Designing a nanobody against a DUF2185 domain-containing protein

The starting design is a nanobody that rests its CDR3 loop along a strand of the target, a DUF2185 domain-containing protein from a Xanthomonadales bacterium, while several other side chains gather around a short target loop. Every structure and binding effect described here is predicted by computation, and none is measured.

Target sequence: MSSKPFRLQPEQLRPIVVGYGGGIATDRIMKDGARIGYCYREHPDSAVDSGWRFFAGDESQAYVDDPTHLAYYDLNTIANYDPDIVTVIESGVGEAFERDASGQWVAIKD

Starting nanobody: QVQLVESGGGVVQAGGSLRLSCAASGSGVIIYAEAWYRQAPGNVRRLVAAIEVEDGSTNYEDSVRGRFTISRDNAENTVSLQMNSLKPEDTAIYYCNVVYQPYNSQELLESWGQGTQVTVSS

A model of the two together, with the target as the first chain:
């Protein structure tokens, strides 16, 4: 069980994007305070899963292969950690984004 | 931790009906959504129907739309799947699933039932 605290306390969370389901974020974002640098939307895994997956972008492959470094969260919770996701969360399954040099989301294709 | 108790499976003739029920119990959690999945022999487990607690919105696999109805009793934390006009292709193990959030946690967690067999004979 991870003992590292979340960067925000539950009392700090505000409604930003309510009703968008859940997604996955790494501990780099939720516990270490990194800004989201990469995200994509895949086919949902469960009833509440939006399919969104969020990464700081500096995670090693070994880090992300360890499931203890990722968890599901309400998208509103993730948005409290990085509100800029509001510009991409309406995008469809199969879309992916990274930030450019100015910090703006740029769509990327495989 | 949320515990799930499933009931209602069995054998029925094609065209018949069955009602599955799943009661969720646990303290210190908020139930976020409930769902039914099914797994036919040799296949992966797939979503059949889901219902979100917050707004009551539902989602159905295309092959069951109009025949199956998911519903929830908020007072009893029970989710049901009414299955009408059953076909042999509906034969599978049906699993109850719940998504929940523990108090003082920001994470969403899942629990699964043990599964109940539904067999539709021609």

Numbering runs sequentially along each chain, with no antibody scheme. In the binder's CDR3, L108 forms a backbone-to-backbone hydrogen bond with target Y72 and lies against target Y72 and Y73. Binder E107 touches target F6, A71 and Y73. Binder Q106 sits among target F6, L13, Y73 and T77, hydrogen bonding to target Y81 and the backbone of target L8. At the short loop, binder Y32 and V99 meet target V48, while binder A50 touches target A47 and binder Y37 hydrogen bonds to that alanine's backbone.

Each step makes changes to the reference, the best nanobody so far, which at first is the starting design.

Step 1. What follows from changing Y to S at position 32, A to D at 35, E to P at 107 and L to M at 108?

Prediction: The effect on binding is negative, and the reference stays. In CDR1, the short serine loses the tyrosine's contact with target V48. Binder P107 and M108 keep their predecessors' contacts, P107 adds target M1, and position 35 still only grazes target A47. The lost ring is a plausible cause, though the four changes cannot be separated.

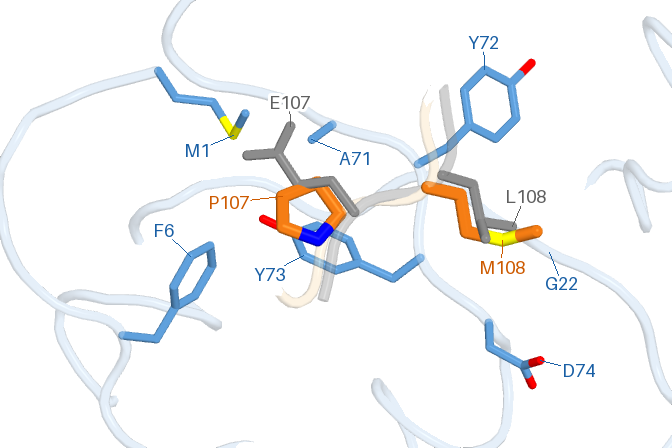
L to M at 108 and E to P at 107 near target F6, Y72 and Y73, with old side chains gray, new ones orange and target residues blue. Each close-up shows one of several predicted models, with close polar atoms joined by dashes; the text counts only contacts that most of the models share.

Step 2. What does Y to N at position 32 do alone?

Prediction: It is expected to diminish binding and is dropped. Asparagine leaves target V48 and only brushes target D74, although framework L47 of the binder gains contact with target A47. A small polar side chain seems a poor substitute for a ring that covers the nonpolar valine.

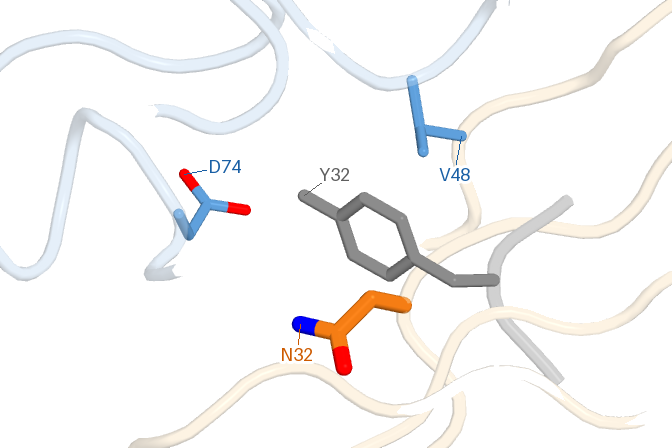
Y to N at 32, with target V48 and D74.

Step 3. How does the design respond to A to W at position 33, Q to F at 106, E to F at 107 and L to I at 108?

Prediction: The effect is strongly negative, so the reference stands. The variant cannot be placed reliably on the target, leaving its contacts unknown. Three neighbouring CDR3 contact residues change at once, and a large ring replaces an alanine near target A47 and V48, so crowding is one possibility.

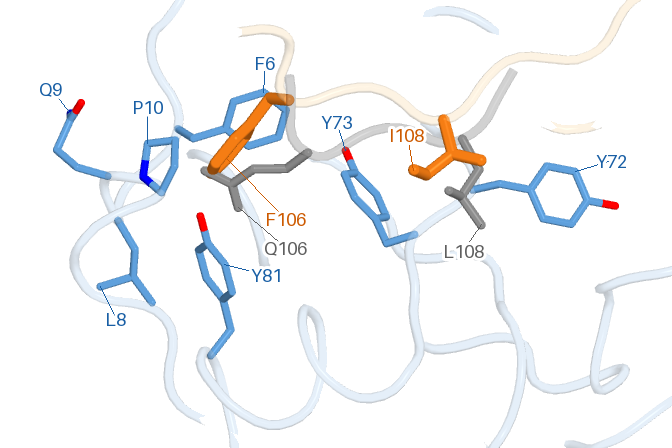
Q to F at 106 and L to I at 108, laid onto the reference pose near target F6, Y72, Y73 and Y81.

Step 4. What about E to I at position 52?

Prediction: This change is predicted to boost binding and enters the reference. In CDR2, the glutamate grazes target A47, whereas isoleucine grazes target V48. Binder Y32 also gains contact with target D74. With so little direct contact at 52, the benefit may come from removing a charge beside a nonpolar patch.

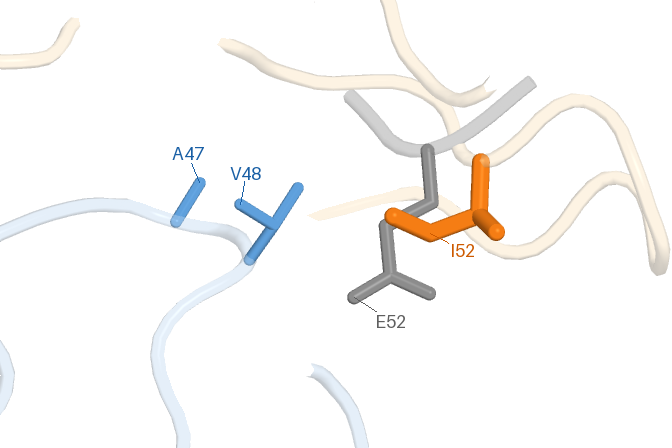
E to I at 52, with target A47 and V48.

Step 5. What happens with A to R at position 50 and V to T at 99?

Prediction: The pair is predicted to diminish binding and is set aside. Arginine lies against target A47 and hydrogen bonds to its backbone, where alanine now makes only slight contact. Threonine still touches target V48. Burying a charge and a hydroxyl near these nonpolar residues may cost more than the new bond returns.

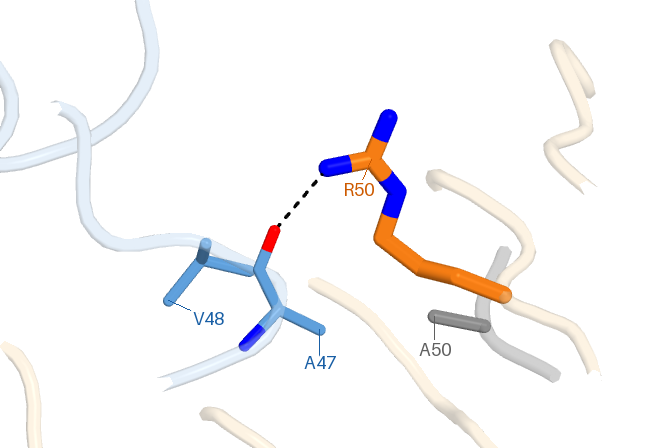
A to R at 50, beside target A47 and V48.

Step 6. How do Q to W at position 106 and L to Y at 108 fare?

Prediction: They are predicted to diminish binding sharply, and neither is kept. No dependable bound arrangement emerges. Tryptophan may be unable to reproduce the glutamine's hydrogen bonds to target L8 and Y81, and tyrosine may fit poorly where leucine meets target Y72 and Y73.

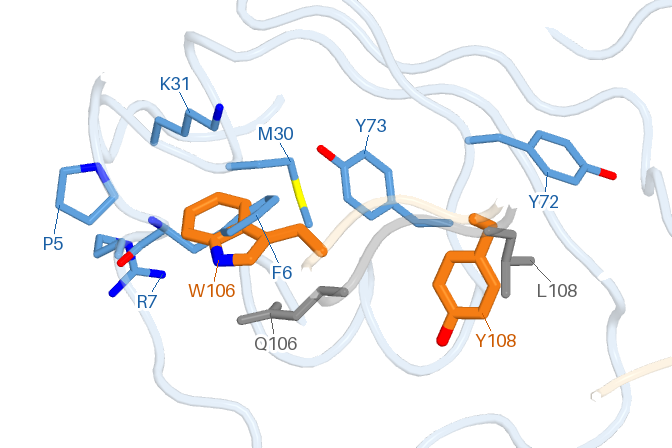
Q to W at 106 and L to Y at 108, laid onto the reference pose near target F6, Y72 and Y73.

Step 7. What comes of Q to Y at position 101, Y to R at 103, Q to P at 106 and L to R at 109?

Prediction: The effect is about neutral, and the reference is unchanged. Proline keeps contact with target F6 and Y73 but gives up the glutamine's hydrogen bonds and wider reach. Binder Y101 brushes target D74, and neither arginine finds a lasting partner. Either those hydrogen bonds are dispensable or the other changes offset their loss.

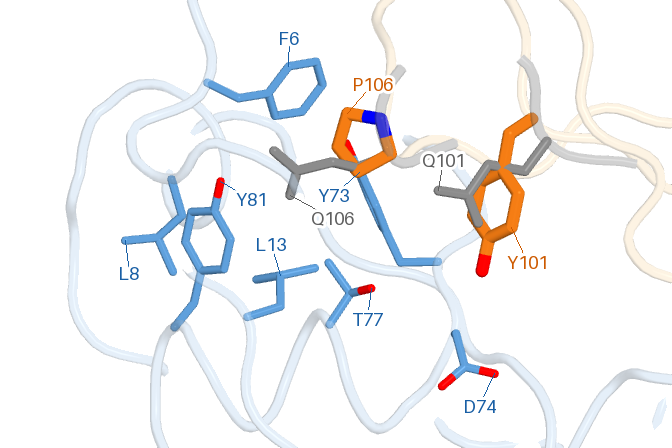
Q to P at 106 and Q to Y at 101, with target F6, Y73, D74 and Y81.

Step 8. What is the effect of Y to K at position 32, E to A at 54 and Q to I at 106?

Prediction: It is negative, and the set is dropped. Lysine forms a salt bridge with target D74, but the tyrosine both hydrogen bonds to that residue and covers target V48. Isoleucine touches target F6, P10, Y73, T77 and Y81 without hydrogen bonds, and position 54 stays clear of the target. The salt bridge apparently cannot make up for what is lost.

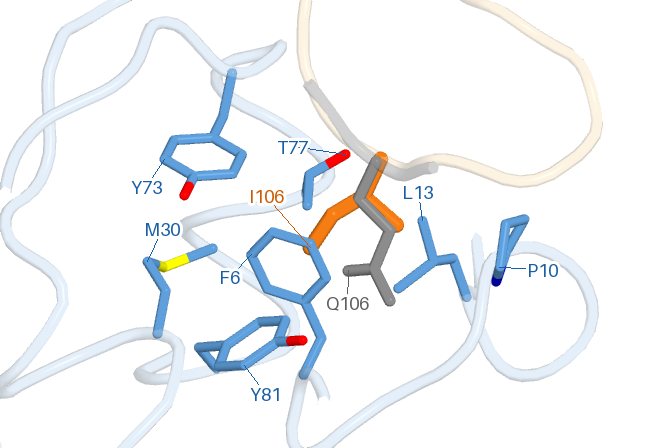
Q to I at 106, among target F6, P10, Y73, T77 and Y81.

Step 9. What if the changes are Y to F at position 32, E to P at 54, S to R at 105 and L to F at 108?

Prediction: The effect is strongly negative, and the reference holds. The variant's placement is uncertain. Phenylalanine at 32 lacks the hydroxyl for bonding to target D74, and at 108 it brings a rigid ring to target Y72 and Y73. Positions 54 and 105 have no stable contacts to lose, but could alter loop shape.

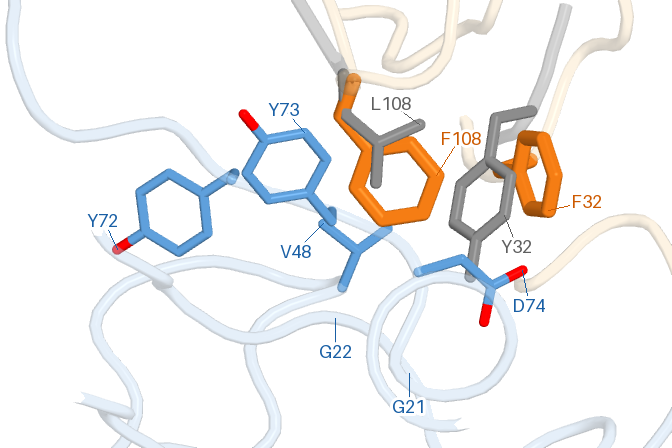
L to F at 108 and Y to F at 32, with target V48, Y72, Y73 and D74.

Step 10. Where do A to P at position 50, V to G at 99 and E to Q at 107 lead?

Prediction: Together they are predicted to diminish binding, so none carries forward. Glycine keeps only a faint touch on target A47 and V48, and proline loses the slight contact with target A47. Glutamine preserves the contacts at 107. Binder Y32 gains target G21 and binder E110 hydrogen bonds to target S46, but thinner packing around the short loop may outweigh both.

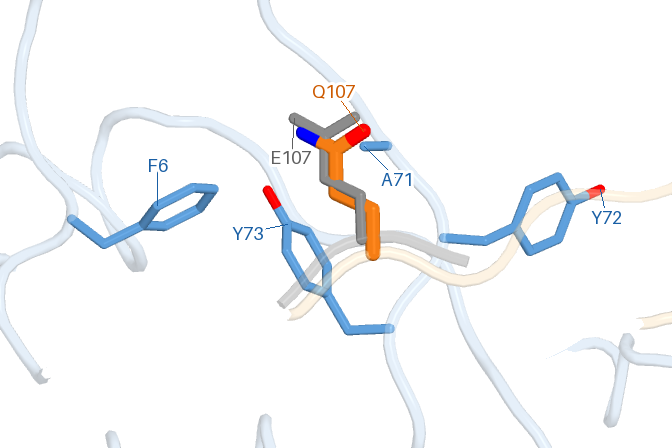
E to Q at 107, with target F6, A71, Y72 and Y73.

Step 11. What results from Y to H at position 32, E to G at 54, Y to G at 103 and L to P at 108?

Prediction: A large negative effect leaves the reference in place. The modelled complex is too uncertain to supply contacts. Proline has no backbone NH and restricts the chain, so it could disrupt the pairing with target Y72, while two glycines could loosen the loops.

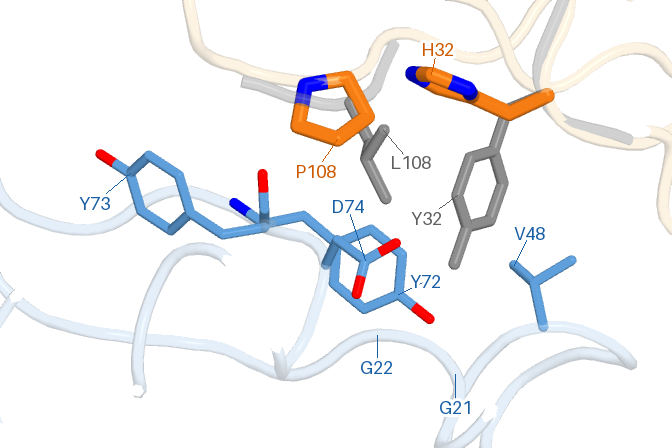
L to P at 108 and Y to H at 32, laid onto the reference pose near target V48, Y72, Y73 and D74.

Step 12. How about V to A at position 53, E to A at 54 and Q to P at 106?

Prediction: The effect is positive, and all three join the reference. Neither CDR2 position has a stable target contact before or after. Proline again rests on target F6 and Y73 without the glutamine's hydrogen bonds, so the contacts do not explain the gain. Proline may steady CDR3, but it also appears in the neutral step 7 and cannot take the credit alone.

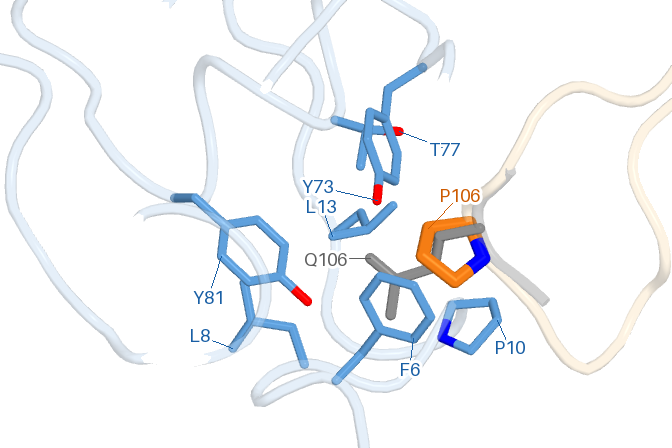
Q to P at 106, with target F6, L8, Y73 and Y81.

Step 13. What do I to M at position 52, A to I at 54, Y to D at 103 and L to R at 109 do together?

Prediction: They are predicted to boost binding, giving a new reference. Flexible methionine settles against target V48, which isoleucine only grazes, and binder I54 reaches target V18. Position 103 still skims target P10, and 109 has no lasting contact. Added nonpolar packing could help, though no change is isolated.

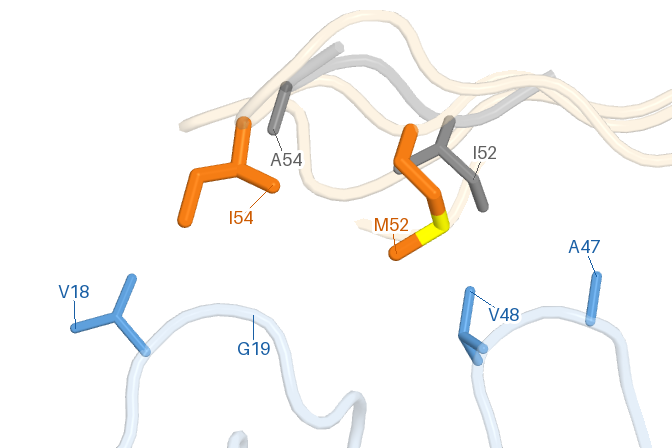
I to M at 52 and A to I at 54, with target V18, A47 and V48.

Step 14. What happens with Y to S at position 32 and E to M at 107?

Prediction: This pair is predicted to diminish binding greatly and is discarded. In the reference, binder Y32 lies against target V48 and D74 and hydrogen bonds to target D74 and the backbone of target G21. Serine loses all of this. Methionine retains contact with target F6, A71 and Y73, making position 32 the likelier cause.

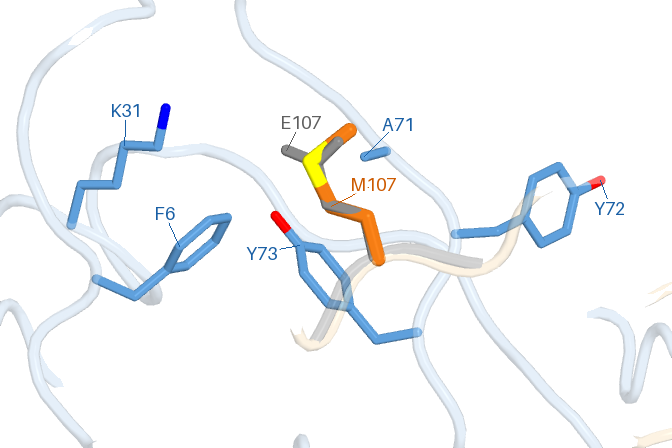
E to M at 107, near target F6, A71 and Y73.

Step 15. How does the design respond to Y to W at position 100 and P to Y at 102?

Prediction: The effect is positive, and the reference takes both changes. Neither position holds a target contact before or after, and binder I54 loses its packing against target V18. The contacts offer no explanation, although an indirect effect on CDR3 shape is possible.

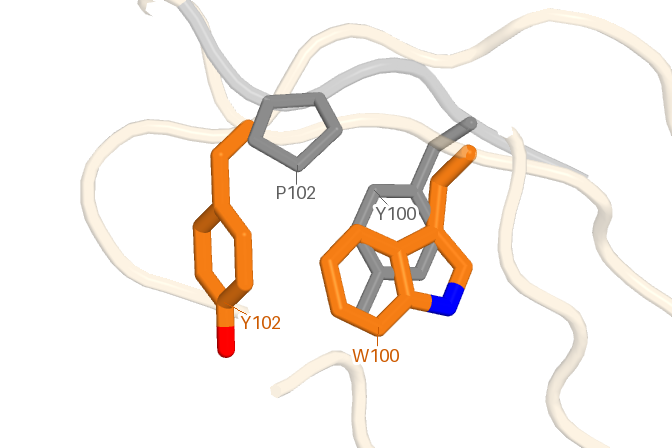
Y to W at 100 and P to Y at 102, with no target residue close enough to draw.

Step 16. What follows from D to P at position 103, E to N at 107, L to F at 108 and R to G at 109?

Prediction: The effect is strongly negative, and the reference stays. No trustworthy placement is found. The changes affect the residues that meet target A71, Y72 and Y73. As in steps 6 and 9, a large ring replaces binder L108, which suggests a poor fit without isolating it.

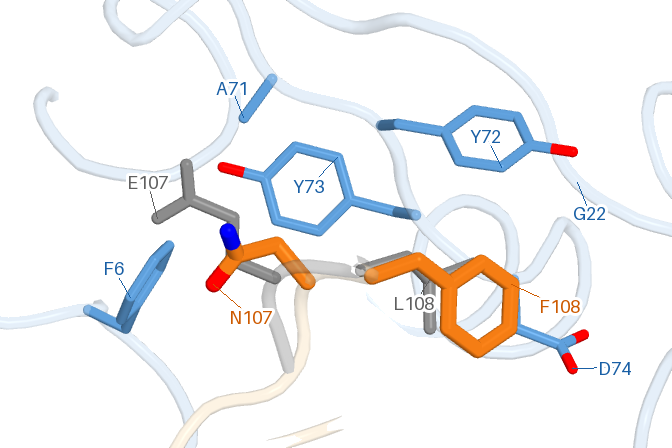
L to F at 108 and E to N at 107, with target A71, Y72 and Y73.

Step 17. What does L to H at position 108 do alone?

Prediction: It is predicted to diminish binding, so leucine remains. Histidine keeps the backbone bond to target Y72 and the contacts with both target tyrosines. It even touches target D74 and hydrogen bonds to its backbone. The site seems to value leucine's shape and nonpolar surface above an extra polar bond.

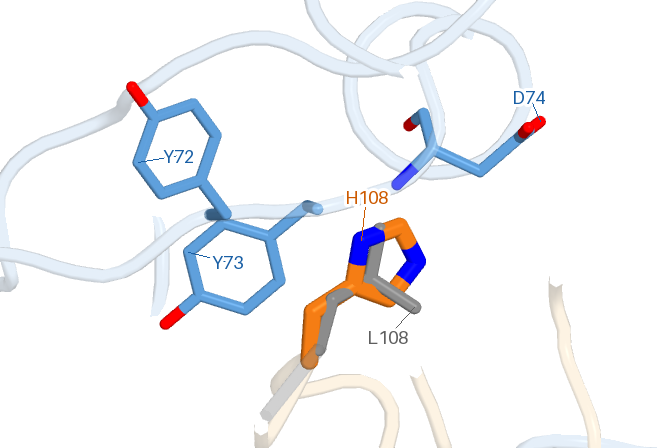
L to H at 108, beside target Y72, Y73 and D74.

Step 18. What about I to A at position 54?

Prediction: Computed binding is essentially unchanged, and the reference keeps isoleucine. Alanine gives up a marginal touch on target V18, and binder M52 loses its packing against target V48. Neither contact appears essential in this design.

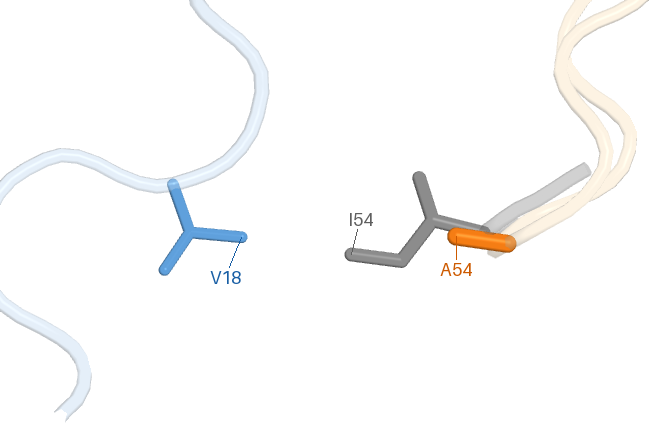
I to A at 54, with target V18.

The best design overall comes from step 15 and is predicted to bind far better than the start, with a confidently modelled interface. It carries M52, A53, I54, W100, Y102, D103, P106 and R109 in place of the starting residues.

Final nanobody: QVQLVESGGGVVQAGGSLRLSCAASGSGVIIYAEAWYRQAPGNVRRLVAAIMAIDGSTNYEDSVRGRFTISRDNAENTVSLQMNSLKPEDTAIYYCNVVWQYDNSPELRESWGQGTQVTVSS

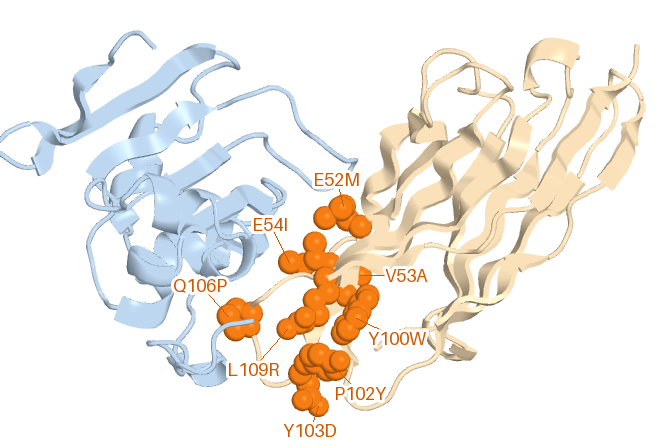
The whole final complex, with the target pale blue, the binder pale orange and side chains that differ from the start as orange spheres.

What does this target want from a binder? The predictions favor two anchors. One is leucine at binder position 108, pairing its backbone with target Y72 and lying against target Y72 and Y73. The other is tyrosine at 32, covering target V48 while hydrogen bonding to target G21 and D74. Every variant that replaces either fares worse, including a single change at each.

Around these anchors, the predictions favor nonpolar side chains facing target A47 and V48, supplied by binder L47, V99 and methionine or isoleucine at 52. Compact proline at 106 suits the surface of target F6, Y73 and T77, and binder E107 stays against target A71, though neither position is tested alone. The predictions argue against small or charged replacements at 32, rings at 108 and, more tentatively, charges at 50 or 52 and large aromatics at 106. An added hydrogen bond or salt bridge is not enough by itself to improve predicted binding.